# Mutating a minibinder against a DUF3768 protein

The starting design is a 79-residue minibinder that rests two helices and the loop between them against its target, a DUF3768 domain-containing protein from Alphaproteobacteria.

Target sequence: MQSRNEDACLPSNNDRSARIRQLNDALRTGNGEGQLLVTPGVLNLANGTLPVVIALLHGFDDFSDDNDPHGEHDFGAFNYRGEKLFWKINYYDRSLRFGSDDPANPAITTRVLTLLLAREY

Starting design: MSEEQIEKVKKVIEEFEKEHPDVDIDPSEVIMVLEFGRLYSPYPYYPGLTDKNGNYLPEEESLRLMIELYEKIEKALKQ

The two are predicted to dock like this:
Amino acid sequence: MQSRNEDACLPSNNDRSARIRQLNDALRTGNGEGQLLVTPGVLNLANGTLPVVIALLHGFDDFSDDNDPHGEHDFGAFNYRGEKLFWKINYYDRSLRFGSDDPANPAITTRVLTLLLAREY
Amino acid sequence: MSEEQIEKVKKVIEEFEKEHPDVDIDPSEVIMVLEFGRLYSPYPYYPGLTDKNGNYLPEEESLRLMIELYEKIEKALKQ
Repeated sequence: MQSRNEDACLPSNNDRSARIRQLNDALRTGNGEGQLLVTPGVLNLANGTLPVVIALLHGFDDFSDDNDPHGEHDFGAFNYRGEKLFWKINYYDRSLRFGSDDPANPAITTRVLTLLLAREY
Repeated sequence: MSEEQIEKVKKVIEEFEKEHPDVDIDPSEVIMVLEFGRLYSPYPYYPGLTDKNGNYLPEEESLRLMIELYEKIEKALKQ
């Protein structure tokens, strides 16, 4: 859902999801900070074609109210070589021991995108 | 990577496995992901880790270990 910008002079915490979406999109497209984790199952499936899988991740745009109800762009699925893959973004603190206290704040968040096979979820 | 660099990476991995006997690290996966990240992304990529039974470690544990390993690899390659 795209909010109307009826009071552009006074942005509120209601834009927090849009900020999270921007940070998540930046990581997914290789333009933001974060960590990427690729499961051995995806590495084996790719078999030397990991750049193609990453290009599919970068171009992913299949978001809808059904699969992305909060508009944060933190999960998706696509097919590659006959397998269904998931990608997901999780938010940890900077020590990678606990969840982030504020995913909209990159200074205290380690954003992690994981590519995995659907059967590994 | 040169043959010399590959051998340094393999030695670092061998020592790391001694420190973490419960994980199984495939050197070819580490080398491929390391080279991919250097060519295609400004951000590090990490292979997920498995235990000796082939089960995946929790995401955050795998990342903590792989970040530690990559730091040791980078240090060894600068020597």

The binder's second helix covers target Leu43, Leu50, Pro51 and Ile54. Its loop pairs with a target strand, backbone to backbone, and its third helix lies across neighboring strands and reaches target Leu96. All structures and outcomes here are computed, not measured. Every mutation is in the binder.

## Proline in place of Glu59

Glu59, in the third helix, forms a salt bridge with target Lys88 and hydrogen bonds with Asn90, Tyr92 and Thr114. What does proline do here?

Prediction: Affinity decreases sharply, and no reliable pose emerges. Proline cannot supply those polar bonds and probably distorts the helix.

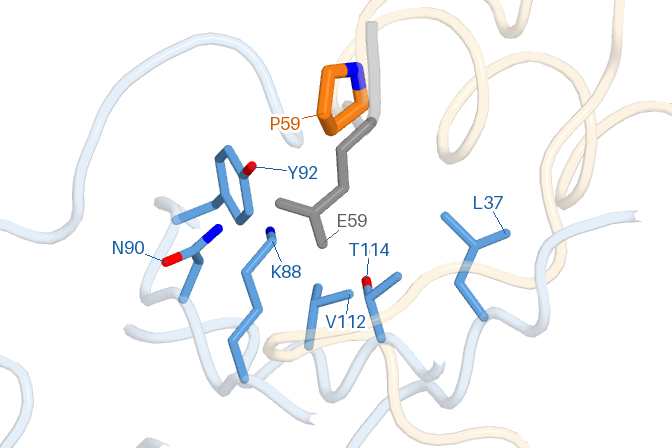
Proline in place of Glu59, overlaid on the earlier pose near target Lys88, Asn90 and Tyr92, with the old side chain gray, the new one orange and target residues blue. Throughout, dashed lines are the polar contacts of just the one model drawn; the description keeps to bonds found in a majority of the models.

## Glycine in place of Ser62

Ser62, in the same helix, only grazes target Leu37. Does its side chain matter?

Prediction: Glycine strongly destabilizes the complex, leaving its pose uncertain. So little contact cannot explain this, but glycine's flexibility may weaken the helix.

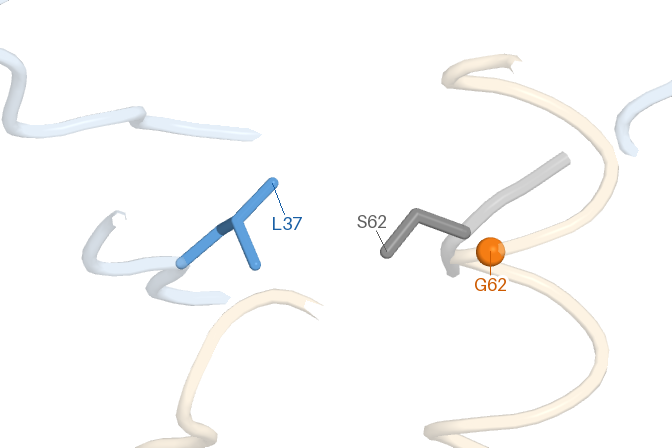
Glycine in place of Ser62, beside target Leu37.

## Glutamine in place of Met32

Met32, in the second helix, rests against target Leu43. How does a polar side chain compare?

Prediction: Affinity increases greatly, making this the running best. Gln32 hydrogen-bonds to the backbone of target Gly48, and binder Glu29, Glu60 and Leu63 gain contacts. Replacing methionine may let the whole binder settle better, so the new bond need not be the cause.

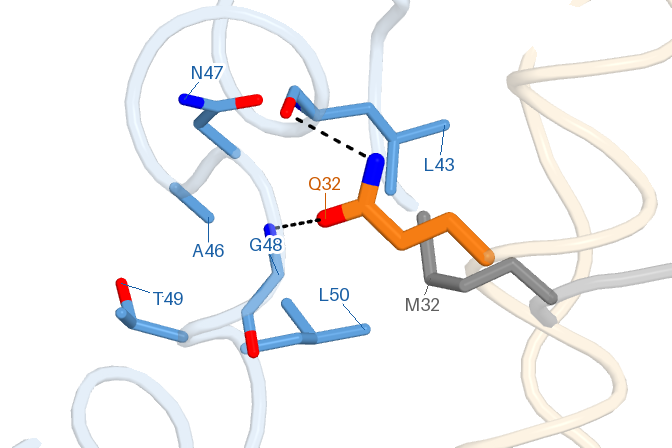
Glutamine in place of Met32, near target Leu43 and Gly48.

## Alanine in place of Tyr43, isoleucine in place of Gly48

In the binder's loop, Tyr43 touches target Gly32, while Gly48 makes a backbone hydrogen bond with target Val38. What if one shrinks and the other grows?

Prediction: The pair stabilizes the complex and joins the running best. Ala43 hardly reaches the target. Ile48 keeps the backbone bond and adds packing against target Leu37, Thr39 and Pro40. That could explain the gain, though neither mutation is tested alone.

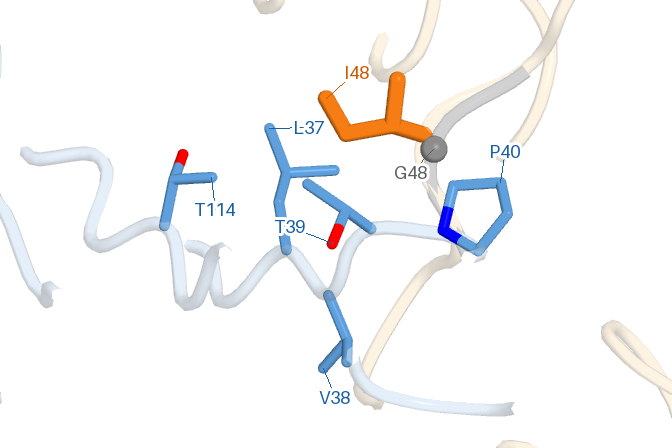
Isoleucine in place of Gly48, among target Leu37, Val38, Thr39 and Pro40.

## Glutamine in place of Glu60

Glu60, in the third helix, lies against target Tyr92 and Leu96. Is its charge needed?

Prediction: Affinity holds steady, and the running best keeps Glu60. Glutamine makes the same contacts, suggesting that the negative charge contributes little.

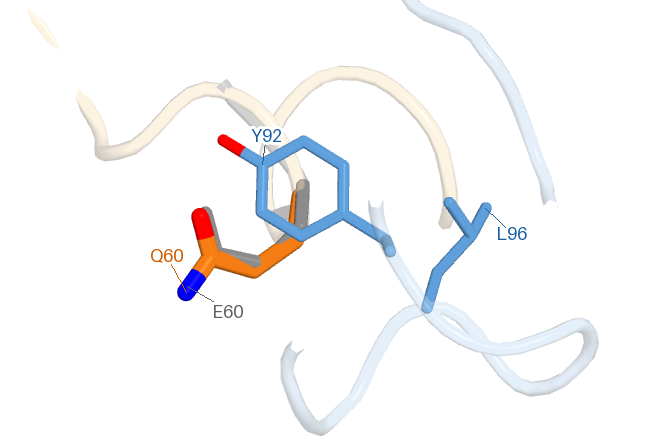
Glutamine in place of Glu60, beside target Tyr92 and Leu96.

## Tryptophan in place of Glu59, histidine in place of Leu63

Glu59 holds its polar network, while nearby Leu63 nestles among target Gln35, Leu37, Leu96 and Val112. How do two rings fare?

Prediction: They destabilize the complex severely, with no dependable pose. Tryptophan cannot form the salt bridge, and histidine brings polarity to a largely greasy patch. Either could be responsible.

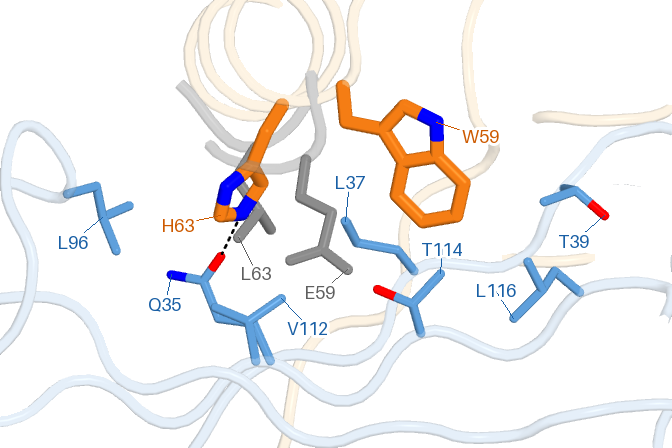
Tryptophan in place of Glu59 and histidine in place of Leu63, near target Leu37, Leu96 and Val112.

## Proline in place of Arg64

Arg64, in the third helix, hydrogen-bonds to the backbone of target Leu96 and lies against the similarly charged target Arg97. What happens with proline?

Prediction: Stability is about the same, so Arg64 stays. Pro64 touches only Leu96. Relief from charge repulsion may offset the lost bond.

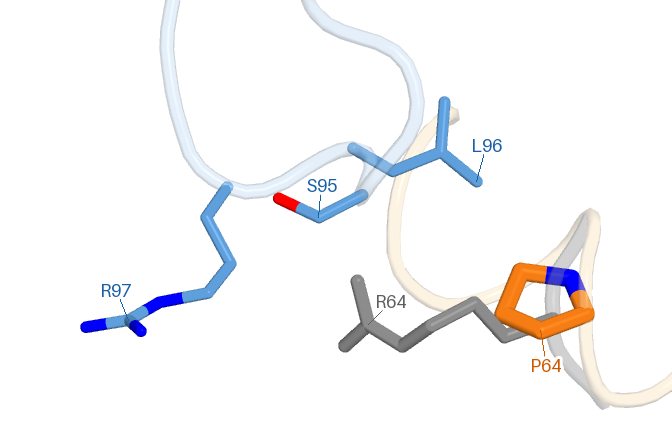
Proline in place of Arg64, near target Leu96 and Arg97.

## Lysine in place of Glu29

Glu29, in the second helix, contacts target Pro40 and Leu43. What does reversing its charge do?

Prediction: Affinity is essentially unchanged, and Glu29 remains. Lysine retains both contacts and adds a hydrogen bond to target Asn44. The carbon stem of either side chain probably does the useful packing.

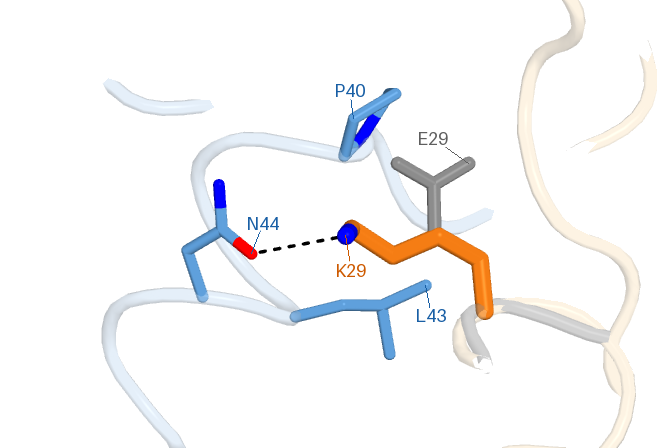
Lysine in place of Glu29, near target Pro40, Leu43 and Asn44.

## Aspartate in place of Ile67

Ile67, farther along the third helix, just brushes target Leu96. How does an acid fare here?

Prediction: Affinity falls steeply, and the binder adopts a different pose. Asp67 makes no lasting target contact. Its charge may disturb the binder's own packing or be unwelcome near Leu96.

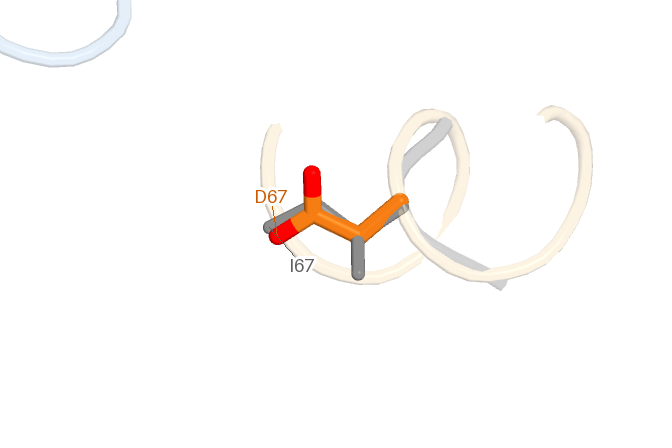
Aspartate in place of Ile67, with the old binder overlaid on the new pose and no target residue close enough to draw.

## Tyrosine in place of Ile48, phenylalanine in place of Leu63

Ile48 packs against target Leu37, Thr39 and Pro40, and Leu63 covers the patch around target Leu37 and Val112. What do aromatic side chains change?

Prediction: The complex is greatly destabilized and has no convincing pose. Crowding seems likely, but it could arise at either position.

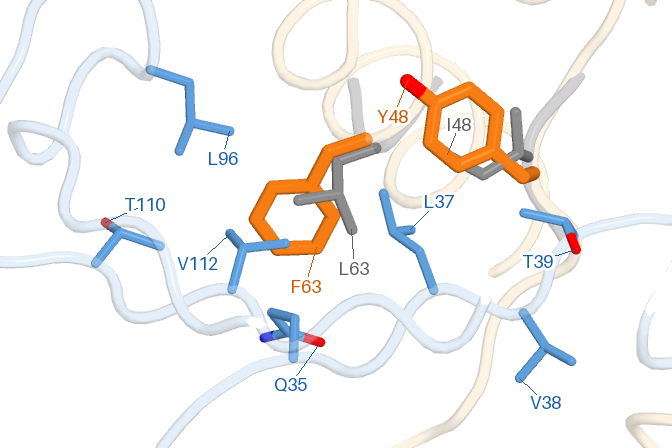
Tyrosine in place of Ile48 and phenylalanine in place of Leu63, near target Leu37, Thr39 and Val112.

## Serine in place of Ile67

The running best still has Ile67 at the edge of target Leu96. What about a small, neutral replacement?

Prediction: Affinity hardly moves, so Ile67 is retained. Serine also lacks a steady target contact, which suggests that aspartate's problem is its charge rather than the missing isoleucine.

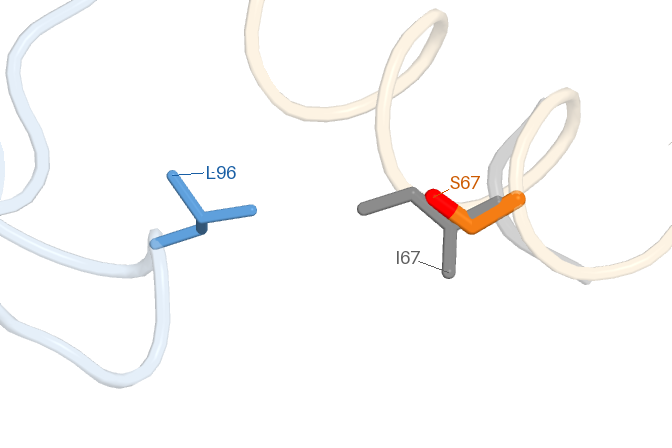
Serine in place of Ile67, near target Leu96.

## Leucine in place of Pro47

Pro47, in the loop, only skims target Leu37, Val38 and Leu43. How does leucine compare?

Prediction: Affinity increases, and this design becomes the running best. Leu47 packs against target Pro40, while binder Ile48 trades its Pro40 contact for packing on target Val38. A snugger loop may be the reason. The gain comes even though binder Gln32 loses its hydrogen bond.

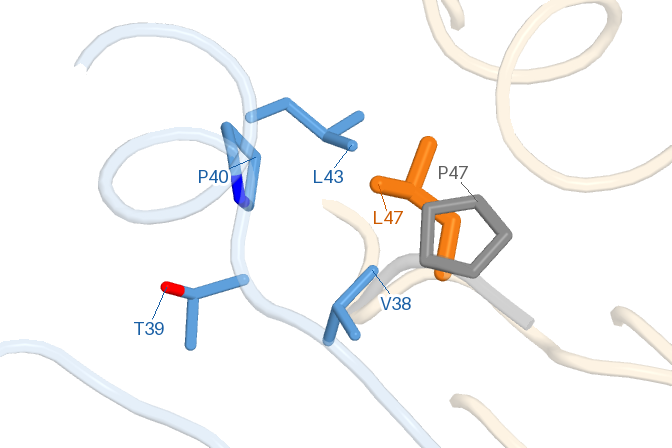
Leucine in place of Pro47, near target Val38, Pro40 and Leu43.

## Tryptophan in place of Leu47

Leu47 now sits against target Pro40. What does a larger hydrophobic group do?

Prediction: Tryptophan markedly destabilizes the complex. It lies against target Val38 and Leu43 instead, and binder Glu29, Phe36 and Ile48 each lose a contact. The bulky ring probably pushes its neighbors out of position.

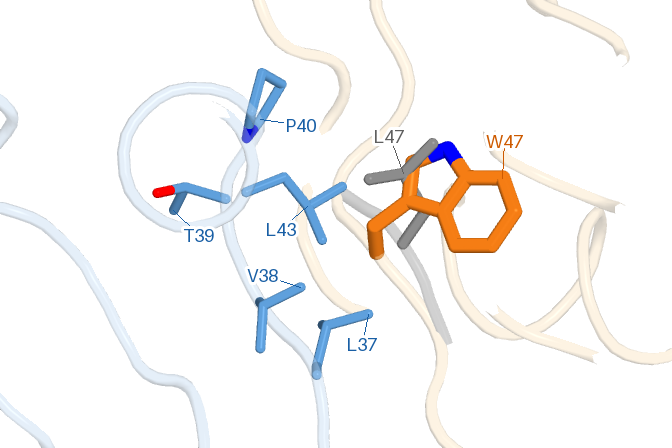
Tryptophan in place of Leu47, near target Val38, Pro40 and Leu43.

## Alanine in place of Gln32

Gln32 now makes only glancing contact with target Leu43. What does trimming it do?

Prediction: Stability is comparable, and Gln32 stays. Ala32 packs against Leu43, so glutamine's polar group appears dispensable at this stage. The earlier gain may have come mainly from removing methionine.

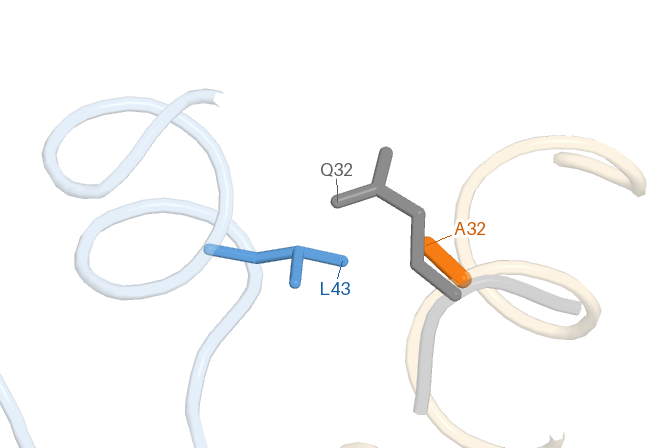
Alanine in place of Gln32, beside target Leu43.

## Histidine in place of Tyr40, methionine in place of Leu63

Binder Tyr40, in the second helix, leans on target Pro51, while Leu63 contacts target Gln35, Leu37, Leu96 and Val112. Are these replacements equivalent?

Prediction: Affinity decreases. His40 scarcely reaches Pro51, and Met63 misses Val112. Looser packing at either site could account for the decline.

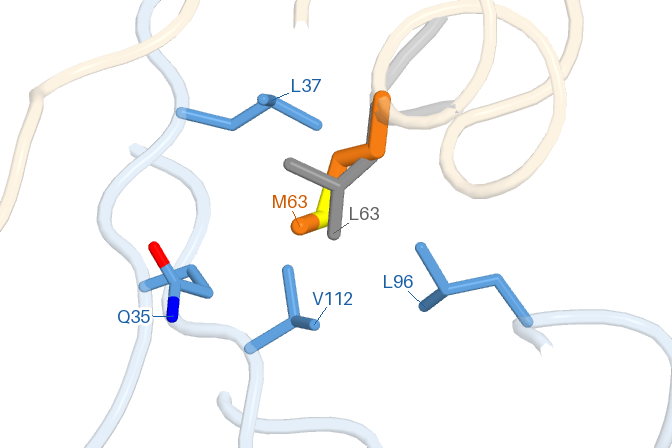
Methionine in place of Leu63, among target Gln35, Leu37, Leu96 and Val112.

## Proline in place of Leu47, lysine in place of Glu60

Leu47 touches target Pro40, and Glu60 touches target Tyr92 and Leu96. How does the original proline combine with a charge reversal?

Prediction: Affinity drops substantially. Pro47 gives up the Pro40 contact, while Lys60 keeps glutamate's contacts and hydrogen-bonds to the backbone of target Arg97. Undoing the leucine mutation probably contributes, and a positive charge beside Arg97 may add to the cost.

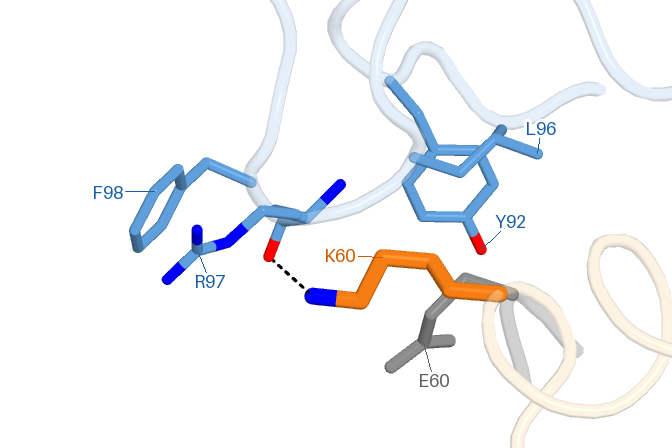
Lysine in place of Glu60, near target Tyr92, Leu96 and Arg97.

## Isoleucine in place of Leu47, lysine in place of Glu59

Leu47 meets target Pro40, while Glu59 bonds with target Lys88, Asn90, Tyr92 and Thr114. What follows from changing both?

Prediction: The complex is strongly destabilized. Ile47 still reaches Pro40, but Lys59 loses all those polar bonds and merely rests against target Leu37 and Thr114. Lysine is the likelier cause, although its effect is not isolated.

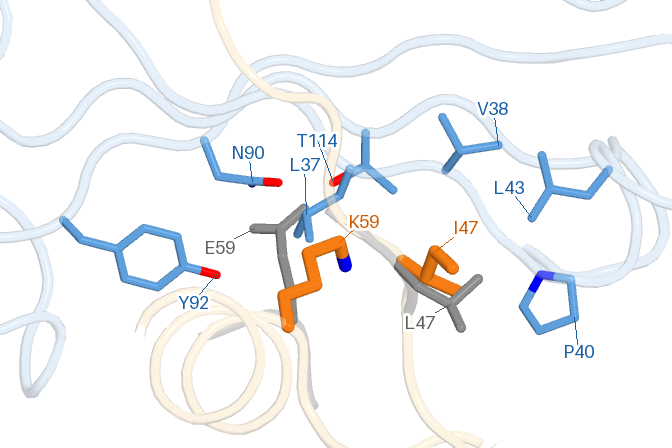
Lysine in place of Glu59 and isoleucine in place of Leu47, near target Pro40, Asn90, Tyr92 and Thr114.

## The final design and what the target favors

The overall best design carries Gln32, Ala43, Leu47 and Ile48. Its interface is confidently modelled, and its predicted affinity is far higher than at the start.

Final design: MSEEQIEKVKKVIEEFEKEHPDVDIDPSEVIQVLEFGRLYSPAPYYLILTDKNGNYLPEEESLRLMIELYEKIEKALKQ

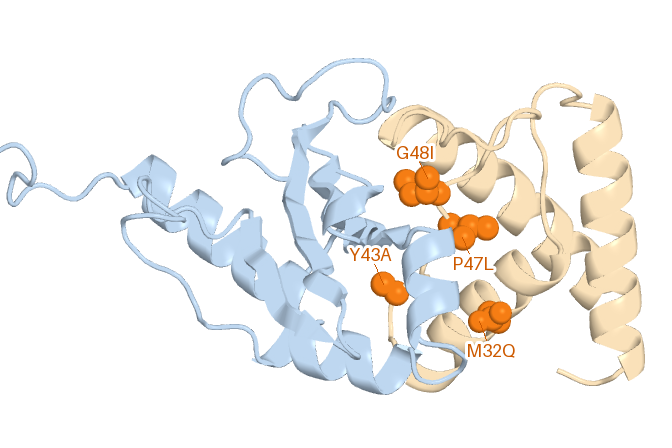
The final complex, with the target pale blue, the binder pale orange and the mutated side chains as orange spheres.

The predictions favor glutamate at binder position 59, facing target Lys88 and its polar neighbors. They also favor medium-sized hydrophobic side chains: Leu47 against target Pro40, Ile48 along the target strand at Leu37 and Val38, and Leu63 between target Leu37, Leu96 and Val112. Evidence for positions 48 and 63 comes only from paired mutations.

Binder Phe36, Tyr45, Tyr46 and Tyr56 add aromatic packing or hydrogen bonds but are never varied, and Tyr40 is changed only in a pair. Positions 29 and 64 accept quite different side chains, position 60 accepts glutamine, and position 32 appears to prefer glutamine or alanine to methionine.

The models argue against replacing Glu59, putting bulky rings at 47, 48 or 63, and introducing glycine at 62 or aspartate at 67, even though those last two positions hardly touch the target.